Scientist: How can a helical minibinder grip exposed strands, where small hydrophobic patches and bare backbone lie among charged side chains?

The target is Protein ApaG from Rhodospirillales: MCDPNPAWRHCDQGRGPSFYRHVCQHHTIDDPLMSDDNTYVCVTRHIRVTVQPIYLADQSRPDGHHFVWAYRVCIANEGSSTVQLLQRTWHITNALGHTQHIHGDGVVGEQPVLEPGEEFNYTSGTPLDTPSGFMHGTYHMIETSSGEAFDITIPAFSLDSPHQNTKLH

The 70-residue starting binder is: QEKTPVEKGMEDFLSLAGFLSKELEKAADKYKNSKSERVRKKAAREIKNILKMMRDHADEFIEVLKKDLQ

This is the structural model for those sequences.
């Protein structure tokens, strides 16, 4: 059952017909569709968000309860309209179930404008006080010609480390 | 042994800056060693974005220090 139509359109936000759906995928090292290990993908309104988390062993100190990941993000506009990323929202949950919420303008000091076929790549990182956790979130966008605001999904991804099953002091 | 906000912020900044420094070296090598103009321009954009991330993380730590100095 579809939700009632808001003023803007039935087929938005990934709840419309299958050709215009919200799609999320996870790829592992053995997946023939991947060029890199551990990649997560979501498509919302023809905008593809790809995330690759990477545990940073050299920057982590497990004995001090400091665990660090990088995540590489690609935001690709595969649609026909020009869009702009205005804000991001992240939810970061550690292995104890404690969730941190981050909301802010742009990404890496930018609010990229993406014409059809363009993409924006960035890398950022997150520390946790546990050896594992997960992240998910939303990019808050506008379509530049209409000024229509819409959200795209950042796929949920796990933050895994070699220390996940090791007792911590 | 609770970490103070400054100790936590410092640890967070130093670990992320260390990672970004290694990413910057990789991007600089791509720029320096590529014969393709397309690859060099992509590498230059990557360098720019890494530098912006370093700045943003530095600014976050500076705000922690400002609160502590008040």
């Amino acid at each position: 059952m579809c939700d009632p139509n808001p003023a803007w359109r039935h087929c938005d936000q990934g709840r419309g017909p299958s050709f215009y759906r919200h799609v999320c995928q996870h790829h592992t090292i053995d997946d023939p569709l991947m060029s890199d290990d551990n990649t997560y993908v979501c498509v919302t309104r023809h905008i593809r968000v790809t995330v690759q988390p990477i545990y940073l062993a050299d920057q982590s100190r497990p004995d001090g309860h400091h665990f660090v990941w990088a995540y590489r993000v690609c935001i690709a506009n595969e649609g026909s309209s020009t869009v702009q990323l205005l804000q991001r929202t992240w939810h970061i949950t550690n292995a104890l179930g404690h969730t941190q919420h981050i909301h802010g303008d742009g990404v890496v000091g930018e609010q990229p404008v993406l014409e059809p076929g363009e993409e924006f790549n960035y890398t950022s990182g997150t520390p946790l006080d546990t050896p594992s956790g997960f992240m998910h979130g939303t990019y808050h966008m506008i379509e530049t010609s209409s000024g229509e605001a819409f959200d795209i999904t950042i796929p949920a991804f796990s933050l895994d480390s070699p220390h996940q099953n090791t007792k911590l002091h | 042994q609770e970490k103070t906000p400054v100790e936590k912020g410092m640890e967070d900044f130093l670990s992320l800056a260390g990672f970004l420094s290694k990413e910057l070296e990789k991007a600089a090598d791509k720029y320096k060693n590529s014969k393709s103009e397309r690859v060099r321009k992509k590498a230059a954009r990557e360098i720019k974005n890494i530098l912006k991330m370093m700045r943003d993380h530095a600014d976050e730590f500076i705000e922690v220090l400002k609160k502590d100095l008040q």

Colleague: It has to match shape and charge together. Every structure and outcome here is a prediction, with no binding measurements behind it. Each trial is compared with the parent sequence, the best design so far.

Scientist: What does E11H+G18T do in the binder's first helix?

Colleague: Glu11 forms a salt bridge with target Arg61 and rests against target His66, while Gly18 grazes target Gln59. Computed binding goes down sharply, and no reliable pose emerges. Lost charge pairing or crowding by threonine could be responsible.

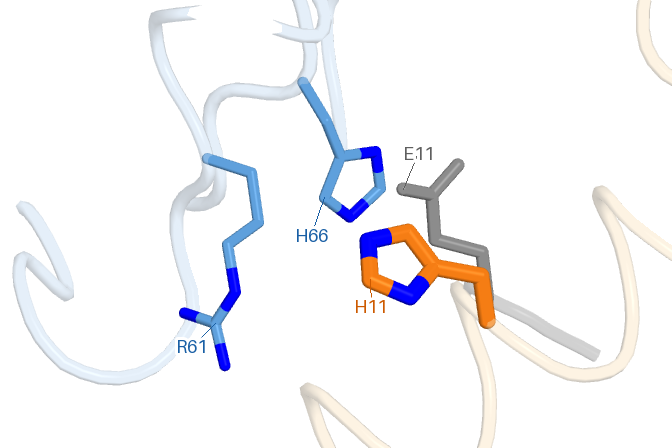
E11H is shown beside target Arg61 and His66, with the old side chain gray, the new one orange and target residues blue. In every panel, a dashed line is a polar contact in that particular model; some don't hold up in repeat predictions, and the text doesn't count them.

Scientist: And K52G, in the second helix?

Colleague: Lys52 lies against target Glu110 in a salt bridge. The mutation is predicted to strengthen binding and is kept. Gly52 only brushes target Val108, but binder Ser15 gains packing against target His66, and binder Asn49 against target Val108. Removing the long side chain may let the helices settle better.

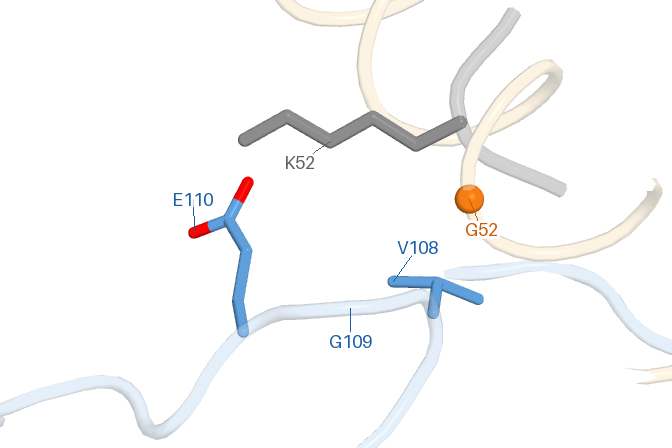
K52G is shown with target Val108, Gly109 and Glu110.

Scientist: What about D56E, a turn further along?

Colleague: In this parent sequence, Asp56 scarcely reaches target Arg88, Val108 and Gly109. Computed binding goes up, so the mutation carries forward. Glu56 makes a salt bridge with that arginine, leans on the valine and hydrogen-bonds to the glycine's backbone. An extra methylene probably brings the same charge within reach.

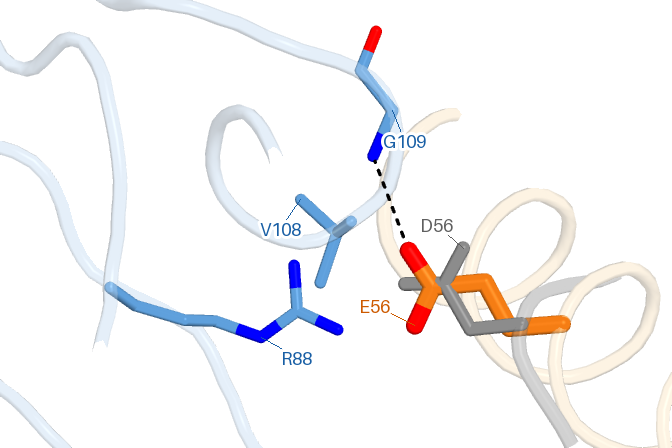
D56E is shown with target Arg88, Val108 and Gly109.

Scientist: How does E11L+D12L fare?

Colleague: Glu11 pairs with target Arg61, and Asp12 sits against target Pro127. The pair is predicted to weaken binding greatly. The pose shifts, and although both leucines make contact, the salt bridge disappears, as does binder Ser15's hydrogen bond to target His66. Added hydrophobic contact apparently cannot replace these polar interactions.

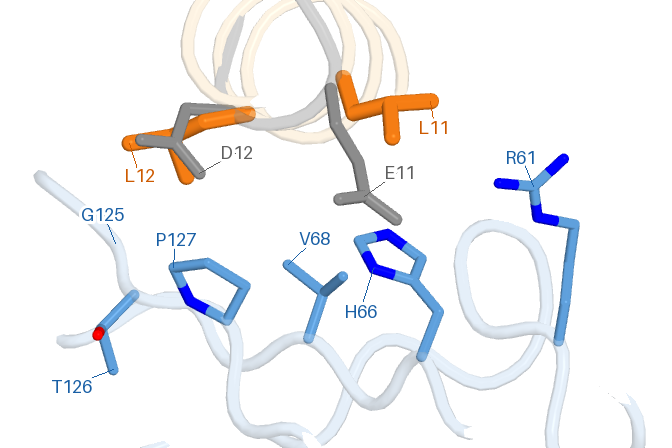
E11L+D12L is shown near target Arg61, His66, Thr126 and Pro127, with the old binder laid onto the new pose.

Scientist: What happens with S15Y+K42S?

Colleague: Ser15 nestles against target Gln59 and His66, hydrogen-bonding to the latter; Lys42 has no lasting contact. Computed binding drops steeply, leaving no dependable pose. Tyrosine may be too bulky for the serine's space, though neither mutation is tested alone.

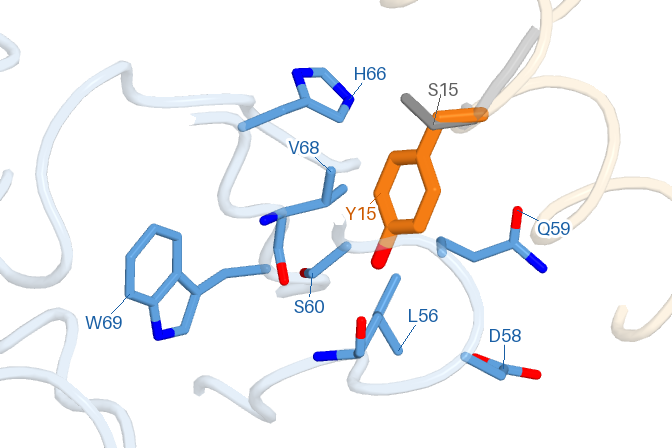
S15Y is laid onto the earlier pose near target Gln59, His66 and Val68.

Scientist: And D12N+H57G?

Colleague: Asp12 contacts target Pro127, while His57 skims target Ser124 and Gly125. This is expected to hurt badly. Asn12 still meets the proline, but Gly57 makes no steady contact, and binder Leu16 loses its packing against target Gly125. Either the missing charge or a glycine-loosened helix could contribute.

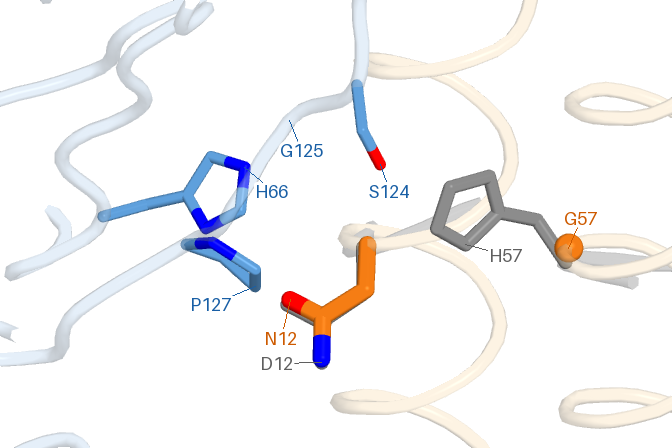
D12N+H57G is shown with target His66, Ser124, Gly125 and Pro127.

Scientist: What does D12E do?

Colleague: It lengthens the acid lying against target Pro127, and is predicted to impair binding severely. Glu12 touches the same proline, so the contacts don't explain the loss. Charge alone seems insufficient here.

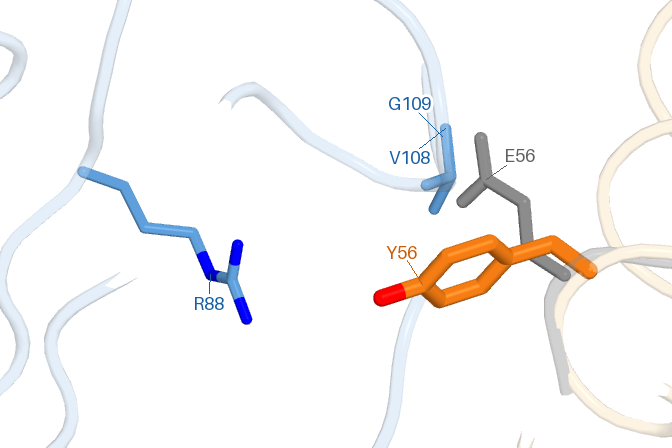
Scientist: Let me take those in their proper order.

Colleague: Correction follows.

I misplaced a trial above, so the order from that point is as follows: K22H+E56Y comes before D12E. Lys22 forms a salt bridge with target Asp58, and Glu56 with target Arg88. With K22H+E56Y, computed binding falls a long way. His22 has no stable partner and Tyr56 keeps only its contact with target Val108, so losing both bridges is the likely cause.

Scientist: And D12E also leaves the parent sequence unchanged?

Colleague: Yes, the binder keeps Asp12.

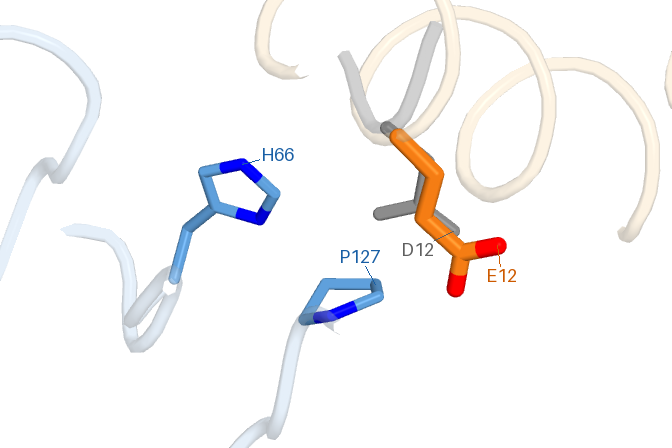
D12E is shown with target His66 and Pro127.

Scientist: What about L16K?

Colleague: Leu16 covers target Gly125. The mutation is predicted to weaken binding greatly, and no trustworthy pose results. Glycine leaves a flat patch of backbone that probably suits leucine, whereas lysine would bury a charge there.

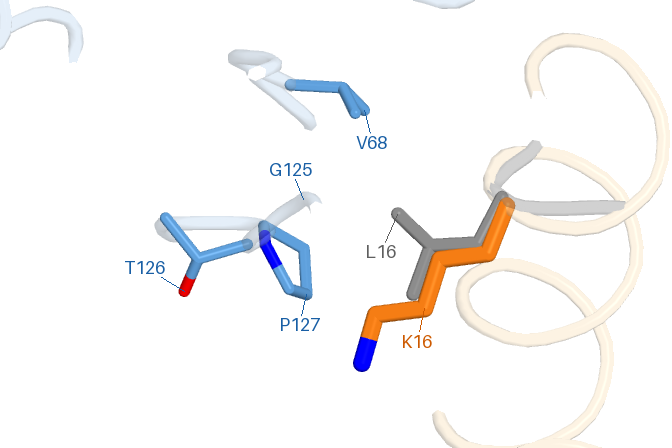
L16K is laid onto the earlier pose near target Val68, Gly125, Thr126 and Pro127.

Scientist: How does S15M+F19T turn out?

Colleague: Ser15 hydrogen-bonds to target His66, and Phe19 spans target Leu56, Ala70 and Thr123. Computed binding goes down heavily, with the binder's placement uncertain. Methionine may crowd a tight spot while threonine leaves the hydrophobic patch underfilled.

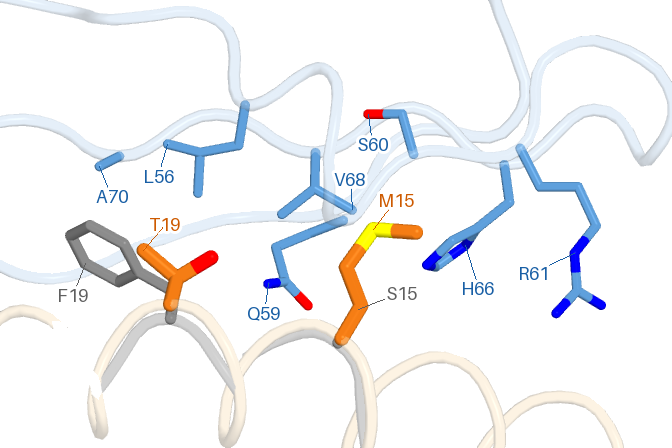
S15M+F19T is laid onto the earlier pose near target Leu56, Gln59, His66 and Ala70.

Scientist: And E23V?

Colleague: Glu23 pairs with target Arg72 in the starting design but has no steady contact in this parent sequence. The mutation is expected to hurt. Val23 has none either, so contacts offer no explanation; valine's poor fit in helices might.

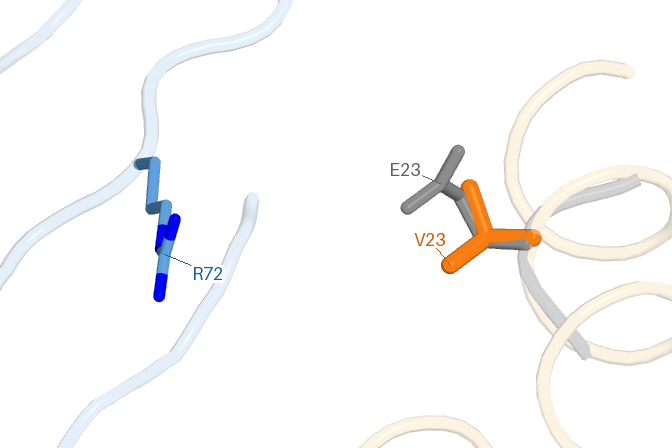
E23V is shown with target Arg72.

Scientist: What follows from D12T+K30N?

Colleague: Asp12 rests on target Pro127, and Lys30 has no regular partner. The pair is predicted to impair binding. Thr12 retains the proline contact, but binder Glu56 loses its hydrogen bond to target Gly109, perhaps reflecting altered seating.

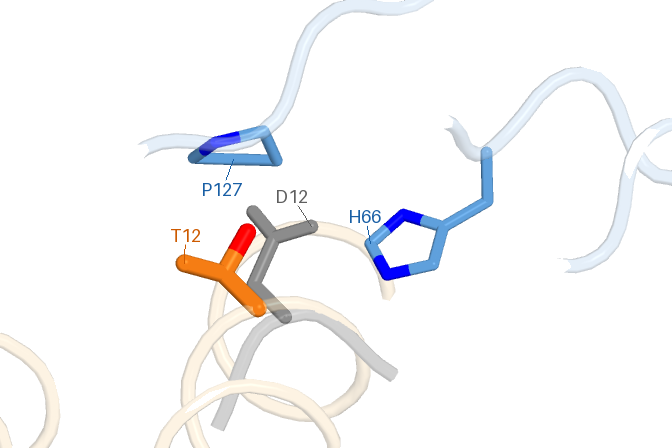
D12T is shown with target His66 and Pro127.

Scientist: What about L16N+K48N?

Colleague: Leu16 lies over target Gly125, and Lys48 now forms a salt bridge with target Glu110. Computed binding plunges, and no clear pose remains. As with L16K, polarity at binder position 16 may be costly, though removing Lys48's charge could also matter.

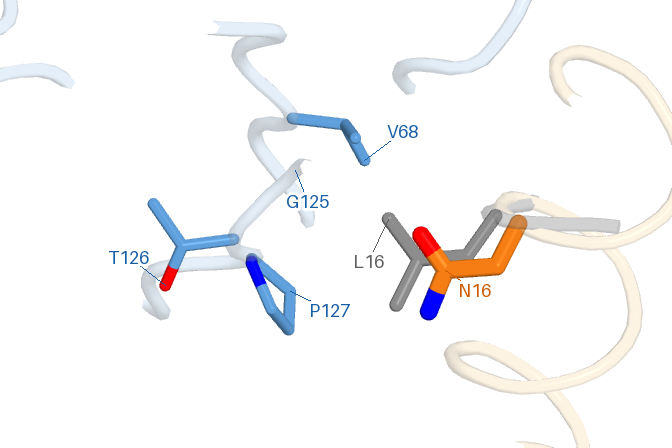
L16N is laid onto the earlier pose near target Val68, Gly125, Thr126 and Pro127.

Scientist: How does E23Q compare?

Colleague: Glu23 still lacks a steady contact. Predicted binding is essentially unchanged, and the parent sequence stays. Gln23 finds no partner either, which suggests that valine's penalty involves something other than lost charge.

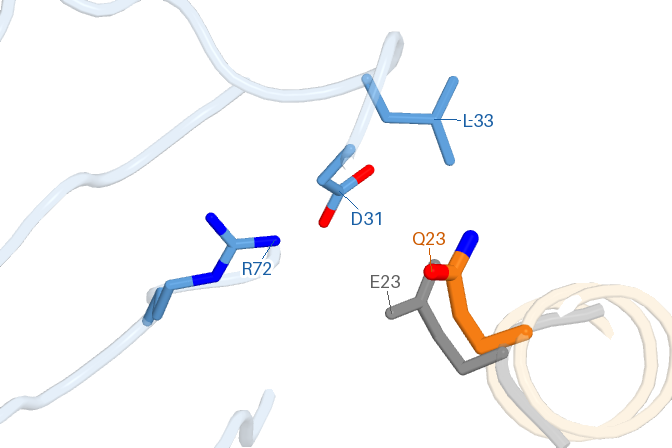
E23Q is shown with target Asp31, Leu33 and Arg72.

Scientist: And N49H+M53A?

Colleague: Asn49 touches target Val108 and Phe120 and hydrogen-bonds to the backbone of target Asn121. Met53 lies across target Val108, Thr123 and Ser124. The pair is predicted to improve binding greatly, and both are kept. His49 preserves the asparagine's contacts and adds packing and a hydrogen bond with target Glu110. Ala53 only grazes the methionine's partners, and binder Glu56 loses its bond to target Gly109. The gain could come from histidine's added contacts, relief of crowding, or both.

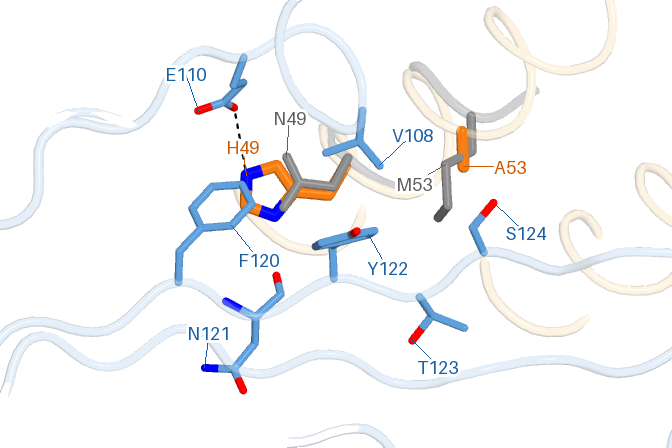
N49H+M53A is shown with target Val108, Glu110, Phe120, Asn121, Thr123 and Ser124.

Scientist: What does Q1R+L14Y do?

Colleague: Gln1 brushes target His65, and Leu14 target Gln59. Computed binding holds about level, and neither mutation is kept. Neither new side chain makes lasting contact, so both positions seem peripheral.

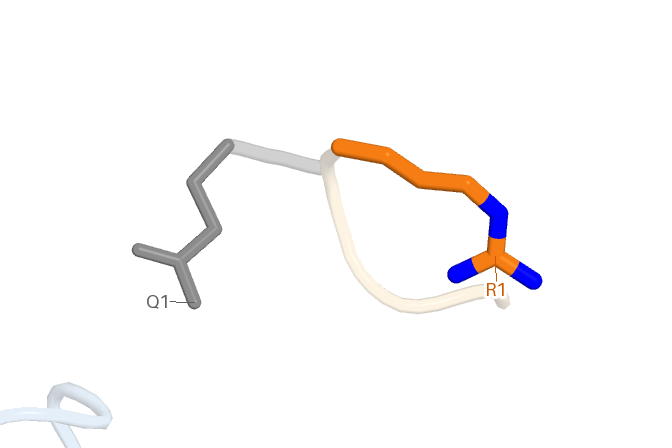
Q1R is shown with the old binder laid onto the new pose and no target residue close enough to draw.

Scientist: Which design comes out best overall?

Colleague: The one carrying N49H+K52G+M53A+D56E, with a confidently modelled interface and much stronger predicted binding than the start.

Its sequence is: QEKTPVEKGMEDFLSLAGFLSKELEKAADKYKNSKSERVRKKAAREIKHILGAMREHADEFIEVLKKDLQ

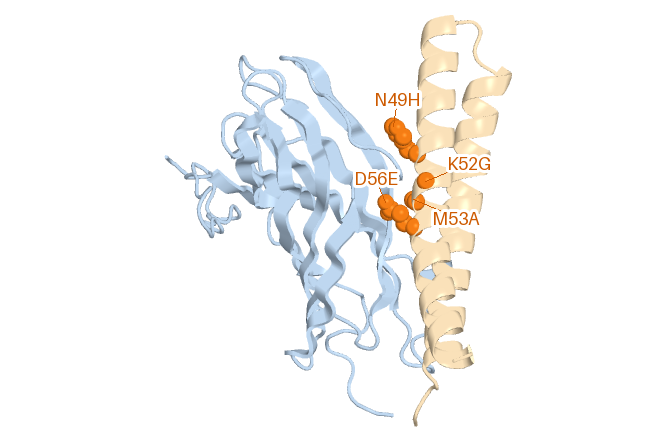
The final complex is shown with the target pale blue, the binder pale orange and side chains that differ from the start as orange spheres.

Scientist: So what does this target want from a binder?

Colleague: On the first helix, the predictions favor hydrophobic Leu16 over target Val68 and Gly125, and aromatic Phe19 over target Leu56, Ala70 and Thr123. Beside them, they favor small, polar Ser15 at target His66 and short, acidic Asp12 at target Pro127, with Glu11 and Lys22 pairing with target Arg61 and Asp58.

On the second helix, they favor His49 and Lys48 at target Glu110, small residues at positions 52 and 53, and Glu56 reaching target Arg88. Several of these preferences rest on paired mutations, including His49 with Ala53. They argue against bulk at binder position 15, polarity at 16, replacing Asp12, and trading the salt bridges to target Arg61, Asp58 and Arg88 for uncharged side chains.